Editing an antibody Fv against the bacterial immunity protein Imm1

The site on the bacterial immunity protein Imm1 posed a mixed chemical problem. Tryptophan, tyrosine and methionine offered nonpolar surface, but they lay among acidic side chains and loops with exposed backbone. Covering nonpolar surface is generally favorable, whereas covering a polar group strips away its water, a cost the binder must repay with a suitable partner.

Target sequence: MDRYQEIWVEGPNDQSLCALINGEVGWLMYLRHKGDTGFSSRNPDYVGAADAEIDYMLNNGQQDWYPASWALPLTLVNQALDYFRSTGTVPPFITWHDDSGD

Starting Fv: VH: QVQLQESGPGLVKPSETLSLTCTVSGYSISGGYYWGWIRQPPGKGLEWIGSILGDGSTNYNPSLKTRVTISVDTSKNQFSLKLSSVTAADTAVYYCARRPFPPISRDGPSLNAFDIWGQGTMVTVSS VL: QSALTQPPSASGSPGQSVTISCTGTSSDVGSYNFVSWYQQHPGKAPKLMIYEDSFRPSGVPDRFSGSKSGNTASLTVSGLQAEDEADYYCSSILSGNRTVFGGGTKLTVL

Co-folded model of the target and the binder:
Amino acid sequence: MDRYQEIWVEGPNDQSLCALINGEVGWLMYLRHKGDTGFSSRNPDYVGAADAEIDYMLNNGQQDWYPASWALPLTLVNQALDYFRSTGTVPPFITWHDDSGD
Amino acid sequence: QVQLQESGPGLVKPSETLSLTCTVSGYSISGGYYWGWIRQPPGKGLEWIGSILGDGSTNYNPSLKTRVTISVDTSKNQFSLKLSSVTAADTAVYYCARRPFPPISRDGPSLNAFDIWGQGTMVTVSS
Amino acid sequence: QSALTQPPSASGSPGQSVTISCTGTSSDVGSYNFVSWYQQHPGKAPKLMIYEDSFRPSGVPDRFSGSKSGNTASLTVSGLQAEDEADYYCSSILSGNRTVFGGGTKLTVL
């Protein structure tokens, strides 16, 4: 299985869900429309070091690092992707941080 | 129109703490940007000090990490820099700036660079 | 933070093209890290000229162009004008989500 993935799921009203995956964890971003700064996932169950980070490789070739406390288990990431594929709505079982600036 | 403006004392004594505030207008500081501090000693290059997201998550330059605290005050739409135990080497123009977050784009390049800067404020460390 | 190496100076005559290089010095900086370029006139804040190696923000003239090959990014300024005389900095994002700047290049228009 590829270590790094960037997965996009498009909804019927221009919304989208993006997952960045590194092995057994991933980070989710929900965008309400193109160009949205949107919402990103947090892991309320995180118990590791406060300053630990996880890297991701984006499809455009960029490598980025984000707090490990933002990363979710891959099983939860897949559940969120499946929920969005079937409903087109933001997965309610994910803890979201509001990045929108609204 | 988004604007960033630095404020704080222009003169700080050695061994004391340098303290600056960046006031953000035209955009909520809780939005999707890294809010950063960059400094430039007279006649020298740019040095990134650190950045903060609206949720309080920070990244610091490893060379300064033990002396740096960056914080955000969402009620005032401000973020701040504290640099402890200053010396003459900390004399510089201090800029605040923002860099977009999150880094993703479905249909093209993402702007992953400091796109808006304050005008800068000179801080001199002198006895 | 000198993970990015730039020449200290460059020069050209009006109407000529000048290329400023920015070379990575470690495995943390190279072909997979995007480079941005900033222009700084004396006494002014830096201005973003290029992001993601080659893209221009709105309002930046197309005579400013960027490219990258291997560990070396390049800023090319074509059709040099007197107003292009400034300091130019490359920048990248490294491991630990930290920003680094090159040492800067002073561009003189002769």

Every structure and outcome here was computed, and none was measured in an assay. Binder residues carry the prefix VH or VL and are numbered sequentially along each chain; unprefixed residues belong to the target. Each candidate was built on and compared with the best design so far, called the reference, which at first was the starting Fv.

In the computational screen, VL E52Q + VL N97R was predicted to leave binding about the same. VL position 52 only grazed target N60 with either side chain. In CDR-L3, the arginine turned marginal contacts into a salt bridge with E53, plus packing on W65 and a hydrogen bond to its backbone. These plausible contacts brought no clear gain, and the edits were dropped.

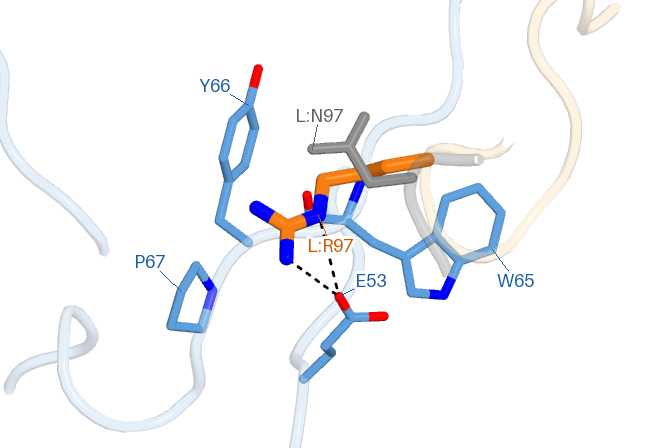
VL N97R is shown near target E53 and W65, with the old side chain gray, the new one orange and target residues blue. These views use one predicted model apiece and draw its polar contacts as dashes; the text follows the consensus of the predictions, so the two can differ.

When VH D55E + VH P102K + VH I104T was introduced, the computed verdict was a large improvement. In CDR-H3, VH P102 had rested on M29 and T37. The lysine lay against W27 and M29, formed a salt bridge with D99 and hydrogen-bonded to the backbone of T37 and F39. A hydrocarbon stem with a charged tip seemed well suited to this mixed surface.

VH T104 gave up the isoleucine's packing on W8, M29 and L58 and settled against G35, D36 and T37, bonding backbone to backbone with G35. In CDR-H2, VH E55 kept the aspartate's salt bridge to R42 and contact with H97. No edit could be credited alone, and all three entered the new reference.

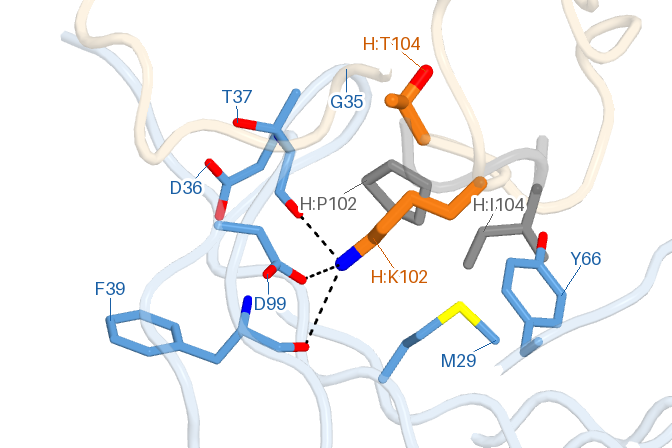
VH P102K and VH I104T are shown with target M29, G35, T37, F39 and D99.

With VH T104N + VL N97P applied, predicted binding was maintained. The new asparagine kept the backbone bond to G35 but lost packing on D36 and T37. The proline replaced hydrogen bonds to E53 and the W65 backbone with packing on both residues. Threonine was apparently not essential at VH position 104, but the reference stood.

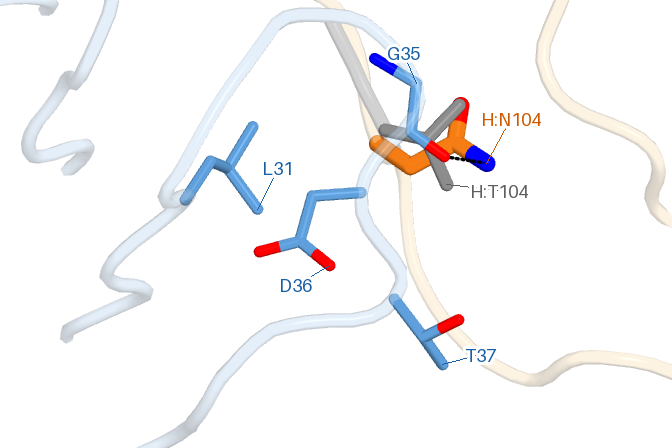
VH T104N is shown beside target G35, D36 and T37.

VL Y32G left modelled binding essentially unchanged. Removing this CDR-L1 ring erased packing on M57 and Q63, while the backbone bond to Q63 survived. The ring therefore seemed to contribute little, and the edit was not kept.

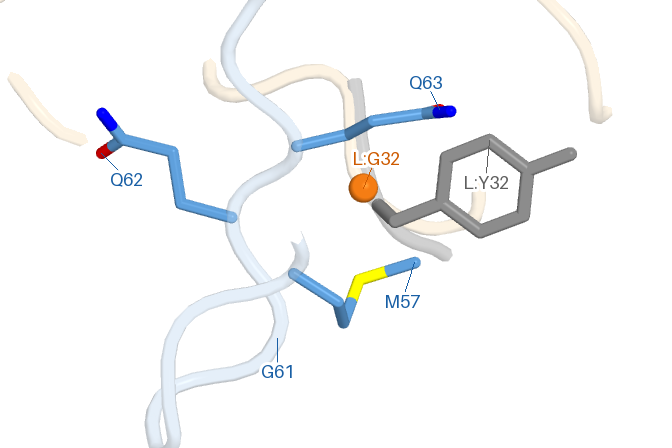
VL Y32G is shown with target M57, G61, Q62 and Q63.

Once VH K102H was introduced, the predicted interaction persisted at about the same strength. Histidine still lay on W27 and M29 and bonded to the T37 backbone. It lost the bond to F39 and met D99 with a hydrogen bond in place of the salt bridge. This suggested that a polar partner for D99 could serve without a full charge pair. The reference retained lysine.

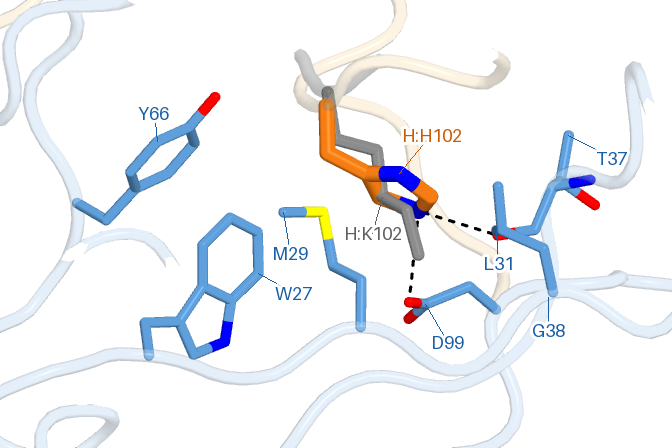
VH K102H is shown among target W27, M29, T37 and D99.

Against the reference, VH K102W + VH S105F + VH S110F was predicted to give a poorer binder. Tryptophan covered W27, M29 and T37 but made none of the lysine's polar links. Further along CDR-H3, phenylalanines replaced two largely idle serines, VH F105 meeting K34 and VH F110 meeting Q62. The added packing probably failed to repay the lost polar bonds, although the edits were not separated. The candidate was discarded.

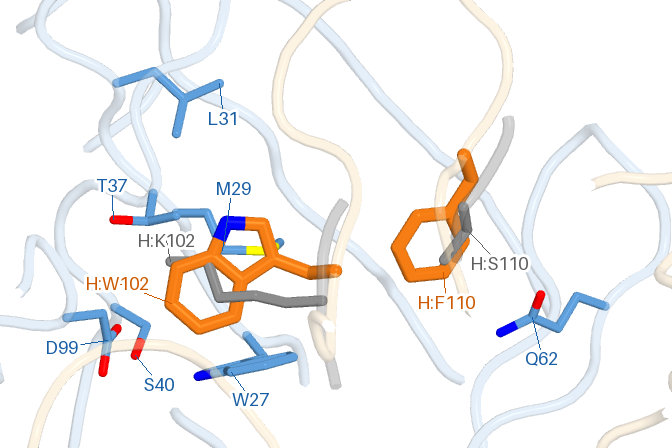
VH K102W and VH S110F are shown with target W27, M29, T37, Q62 and D99.

In the screen, VH S30N + VH S110Y was predicted to strengthen binding. VH position 30, in CDR-H1, remained at the fringe of H97, D98 and D99. VH S110 had made no lasting contact, whereas tyrosine reached L58, Q62 and D64 and hydrogen-bonded to D64. VL F34 also gained contact with G61. The ring's reach over unused surface was the likelier cause, though it was not tested alone. Both edits were carried forward.

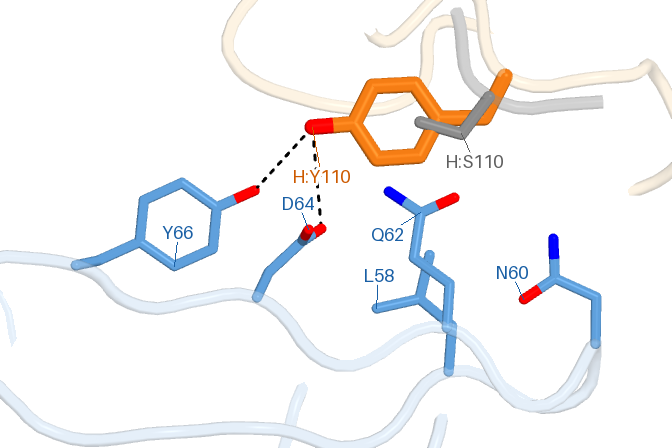
VH S110Y is shown with target L58, Q62 and D64.

When VL S31A + VL Y32R was introduced, the computed verdict was no real change. VL position 31 skimmed G61 before and after. In this reference VL Y32 packed only on M57; arginine kept that contact and added packing and a backbone bond with Q63. Elsewhere, VH D107 gained a salt bridge with K34 and VL N97 lost its bond to W65. Neither edit was adopted.

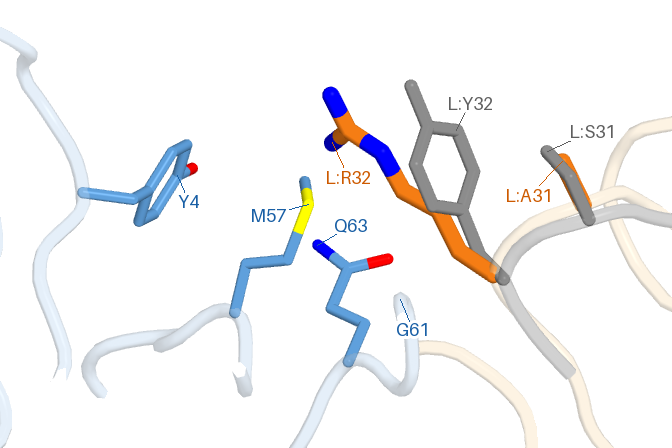
VL S31A and VL Y32R are shown near target M57, G61 and Q63.

With VH F101K + VH S105M + VL Y32L applied, binding was expected to hold steady. VH F101, in CDR-H3, had sat among W27, Y66 and W70. Lysine kept the W70 contact and the backbone's bond to Y66, and gained a salt bridge with D99, but came close to the like-charged R42. VH M105 lost the serine's contact with K34, and VL L32 left M57. Gains and losses may have cancelled, and the reference stayed.

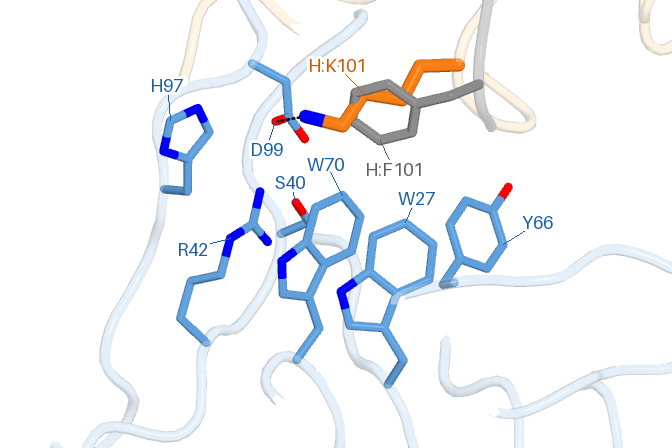
VH F101K is shown among target W27, R42, Y66, W70 and D99.

VL L94I left predicted binding about where it was. Both isomers merely brushed W65 from CDR-L3, so moving the branch point presumably had little to act on. VL N97 lost its bond to the W65 backbone without evident cost. The edit was set aside.

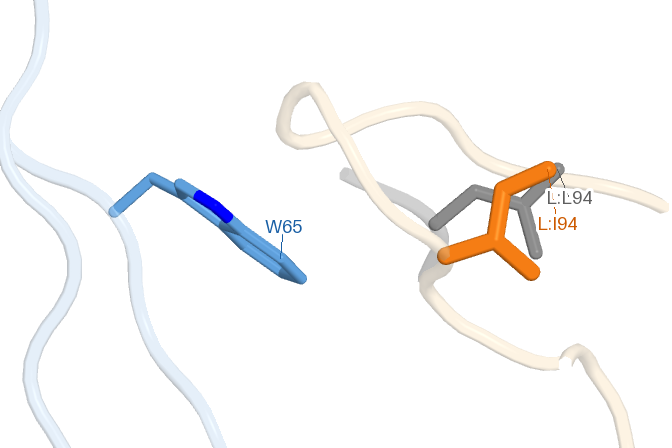
VL L94I is shown beside target W65.

Once VH R106Y + VL S95M + VL G96Q was introduced, the modelled interaction remained much as before. In CDR-H3, tyrosine kept the arginine's packing on W8 and exchanged the E10 salt bridge for simple contact. VL M95 lay on W65 as serine had, and VL Q96 stayed peripheral. The E10 bridge thus looked dispensable, although a new one between VH D107 and K34 may have compensated. The reference was unchanged.

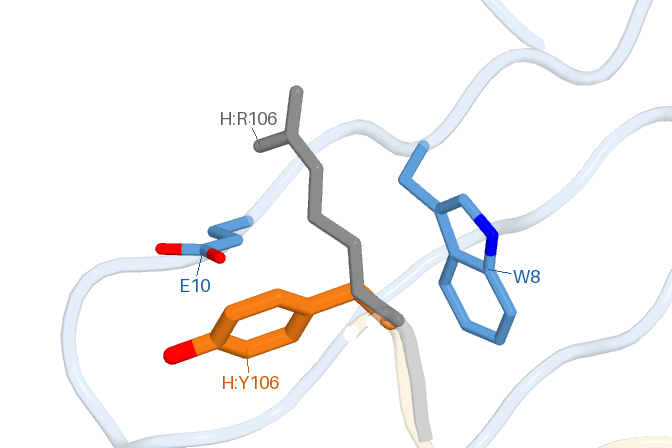
VH R106Y is shown with target W8 and E10.

Against the reference, VH Y110F was predicted to give an equivalent binder. Without the hydroxyl, the ring lost its hydrogen bond to D64 and its contact with L58 but still covered Q62 and D64, while VH N112 picked up a bond to D64. This single edit suggested that the ring mattered more than the hydroxyl, perhaps because a neighbor could satisfy the acid. Tyrosine stayed.

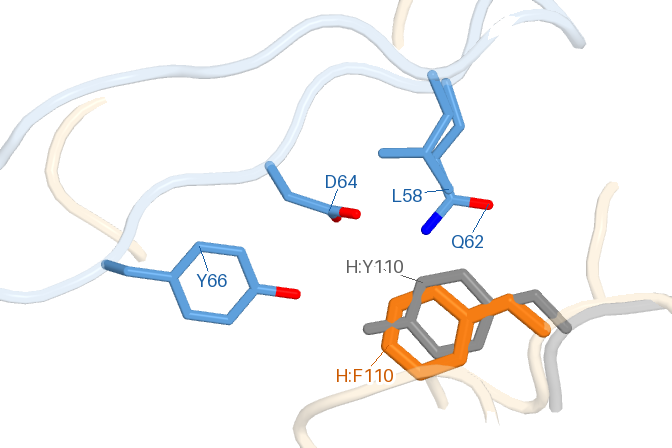
VH Y110F is shown with target L58, Q62, D64 and Y66.

In the screen, VL Y32S was predicted to make little difference to binding. Serine kept contact with M57 and added hydrogen bonds to the backbone of G61 and Q63, yet earned no place in the reference. With glycine, arginine and leucine also tolerated, this position appeared indifferent to side-chain size and chemistry.

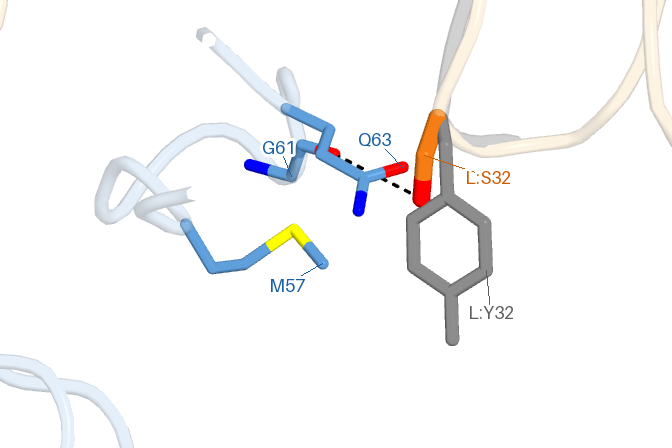
VL Y32S is shown near target M57, G61 and Q63.

When VH S28E was introduced, the computed verdict was no appreciable change. Both residues touched G101 from CDR-H1 and bonded to it backbone to backbone. Such a bond needs no particular side chain, which probably explained the tolerance. The reference kept serine.

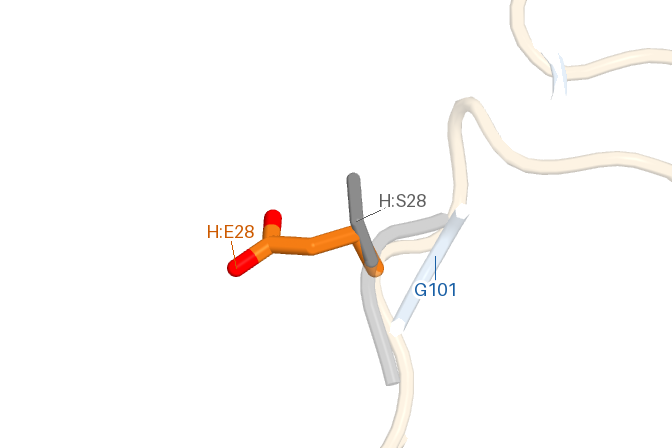
VH S28E is shown beside target G101.

With VH G32D + VH R106S + VH Y110F applied, predicted binding was reduced. In CDR-H1, aspartate preserved the glycine's backbone bond to D99 but pressed a second negative charge against that residue. VH S106 kept contact with W8 and lost the E10 salt bridge, and VH F110 again lacked the bond to D64. Since both of those losses had been tolerated earlier, repulsion at D99 was the leading suspect, though the small size of VH S106 could have contributed. The candidate was rejected.

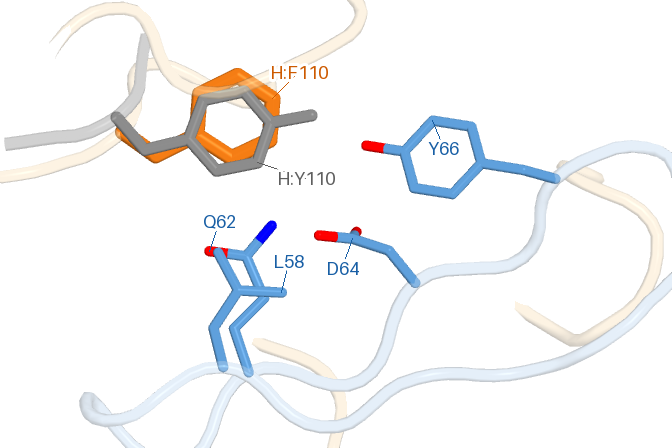
VH Y110F is shown against target L58, Q62, D64 and Y66.

VH Y34R strengthened modelled binding. This CDR-H1 tyrosine had only skirted W65 and Y66, whereas arginine donated a hydrogen bond to the W65 backbone. Bonds also appeared from VH K102 to the F39 backbone and from VH N112 to D64. The gain belonged to this one edit, plausibly because a long, flexible, positive donor could reach a backbone carbonyl on an acidic target. The candidate became the reference.

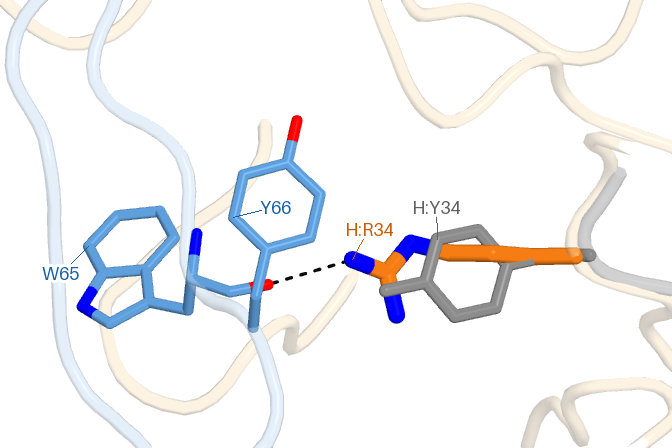
VH Y34R is shown with target W65 and Y66.

Once VH E55D + VH K102P + VH T104R was introduced, the predicted interaction weakened. Proline, which has no hydrogen-bond donor, lost the links to D99, T37 and F39 and scarcely met W27 and M29. The shorter VH D55 contacted W70 instead of R42 and H97, while VH R104 kept the backbone bond to G35. The result fitted an important role for VH K102, but the lost R42 bridge could have shared the blame. None of the edits was kept.

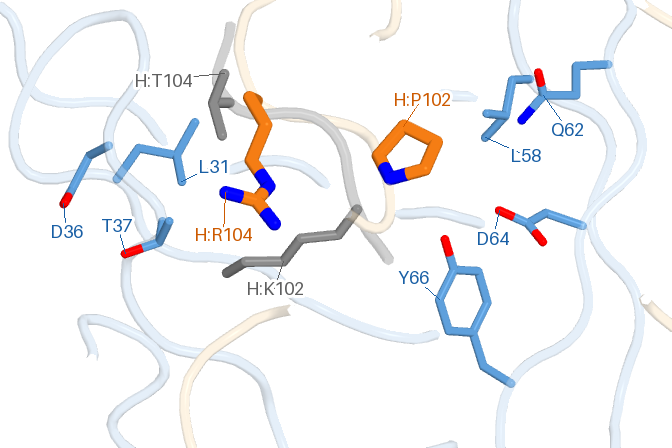
VH K102P and VH T104R are shown with target L31, D36, T37 and Y66.

Against the reference, VH R34S + VH F101W was predicted to give a weaker binder. Serine lost the arginine's bond to W65 and made no stable contact. Tryptophan preserved the phenylalanine's contacts and added D99, but elsewhere VH L53 left P67, VH N59 lost its bond to E53 and VH K102 lost its bond to F39. Removing the arginine was a likely cause, and the bulkier ring may also have disturbed its neighbors. The reference held.

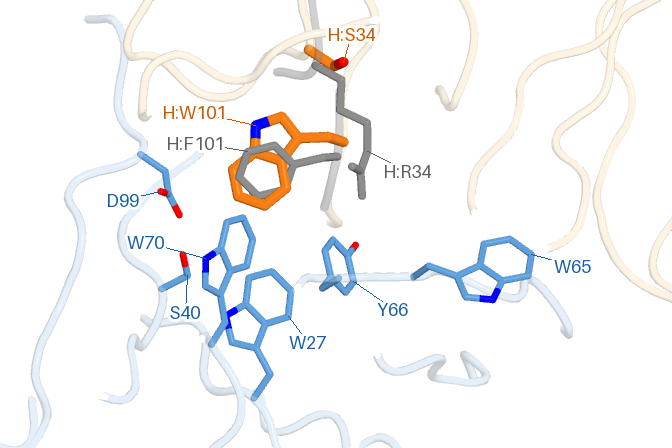
VH R34S and VH F101W are shown among target W27, W65, Y66, W70 and D99.

The best design overall carried VH S30N + VH Y34R + VH D55E + VH P102K + VH I104T + VH S110Y, with VL unchanged. It was predicted to bind far better than the starting Fv, and its interface was modelled with confidence.

Final Fv: VH: QVQLQESGPGLVKPSETLSLTCTVSGYSINGGYRWGWIRQPPGKGLEWIGSILGEGSTNYNPSLKTRVTISVDTSKNQFSLKLSSVTAADTAVYYCARRPFKPTSRDGPYLNAFDIWGQGTMVTVSS VL: QSALTQPPSASGSPGQSVTISCTGTSSDVGSYNFVSWYQQHPGKAPKLMIYEDSFRPSGVPDRFSGSKSGNTASLTVSGLQAEDEADYYCSSILSGNRTVFGGGTKLTVL

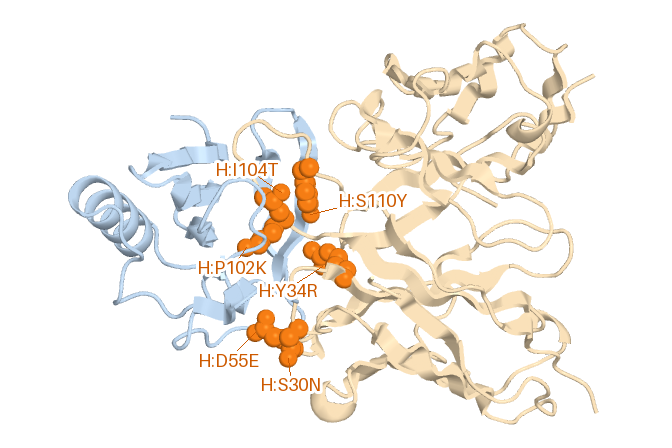
The whole final complex is shown with the target pale blue, the binder pale orange and the side chains that differ from the start as orange spheres.

Taken together, the predictions favored a VH-led interface that covered the target's nonpolar surface while supplying partners for its acids and exposed backbone. At VH position 102, they favored a side chain able to lie on W27 and M29 and donate to D99 and the T37 backbone, as lysine and histidine did. They favored arginine at VH position 34, reaching the W65 backbone, and apparently an aromatic ring at VH position 110 over Q62 and D64, with the hydroxyl optional. Around these, the best model had VH E55 paired with R42, VH F101 among the target's aromatic rings and the backbone of VH T104 bonded to G35.

The predictions gave little reward for edits at VL positions 32 and 94 or VH position 28, even when contacts were added. The changes to avoid, each inferred from combined edits, were proline or tryptophan at VH position 102, serine in place of VH R34, and an acid at VH position 32 next to target D99.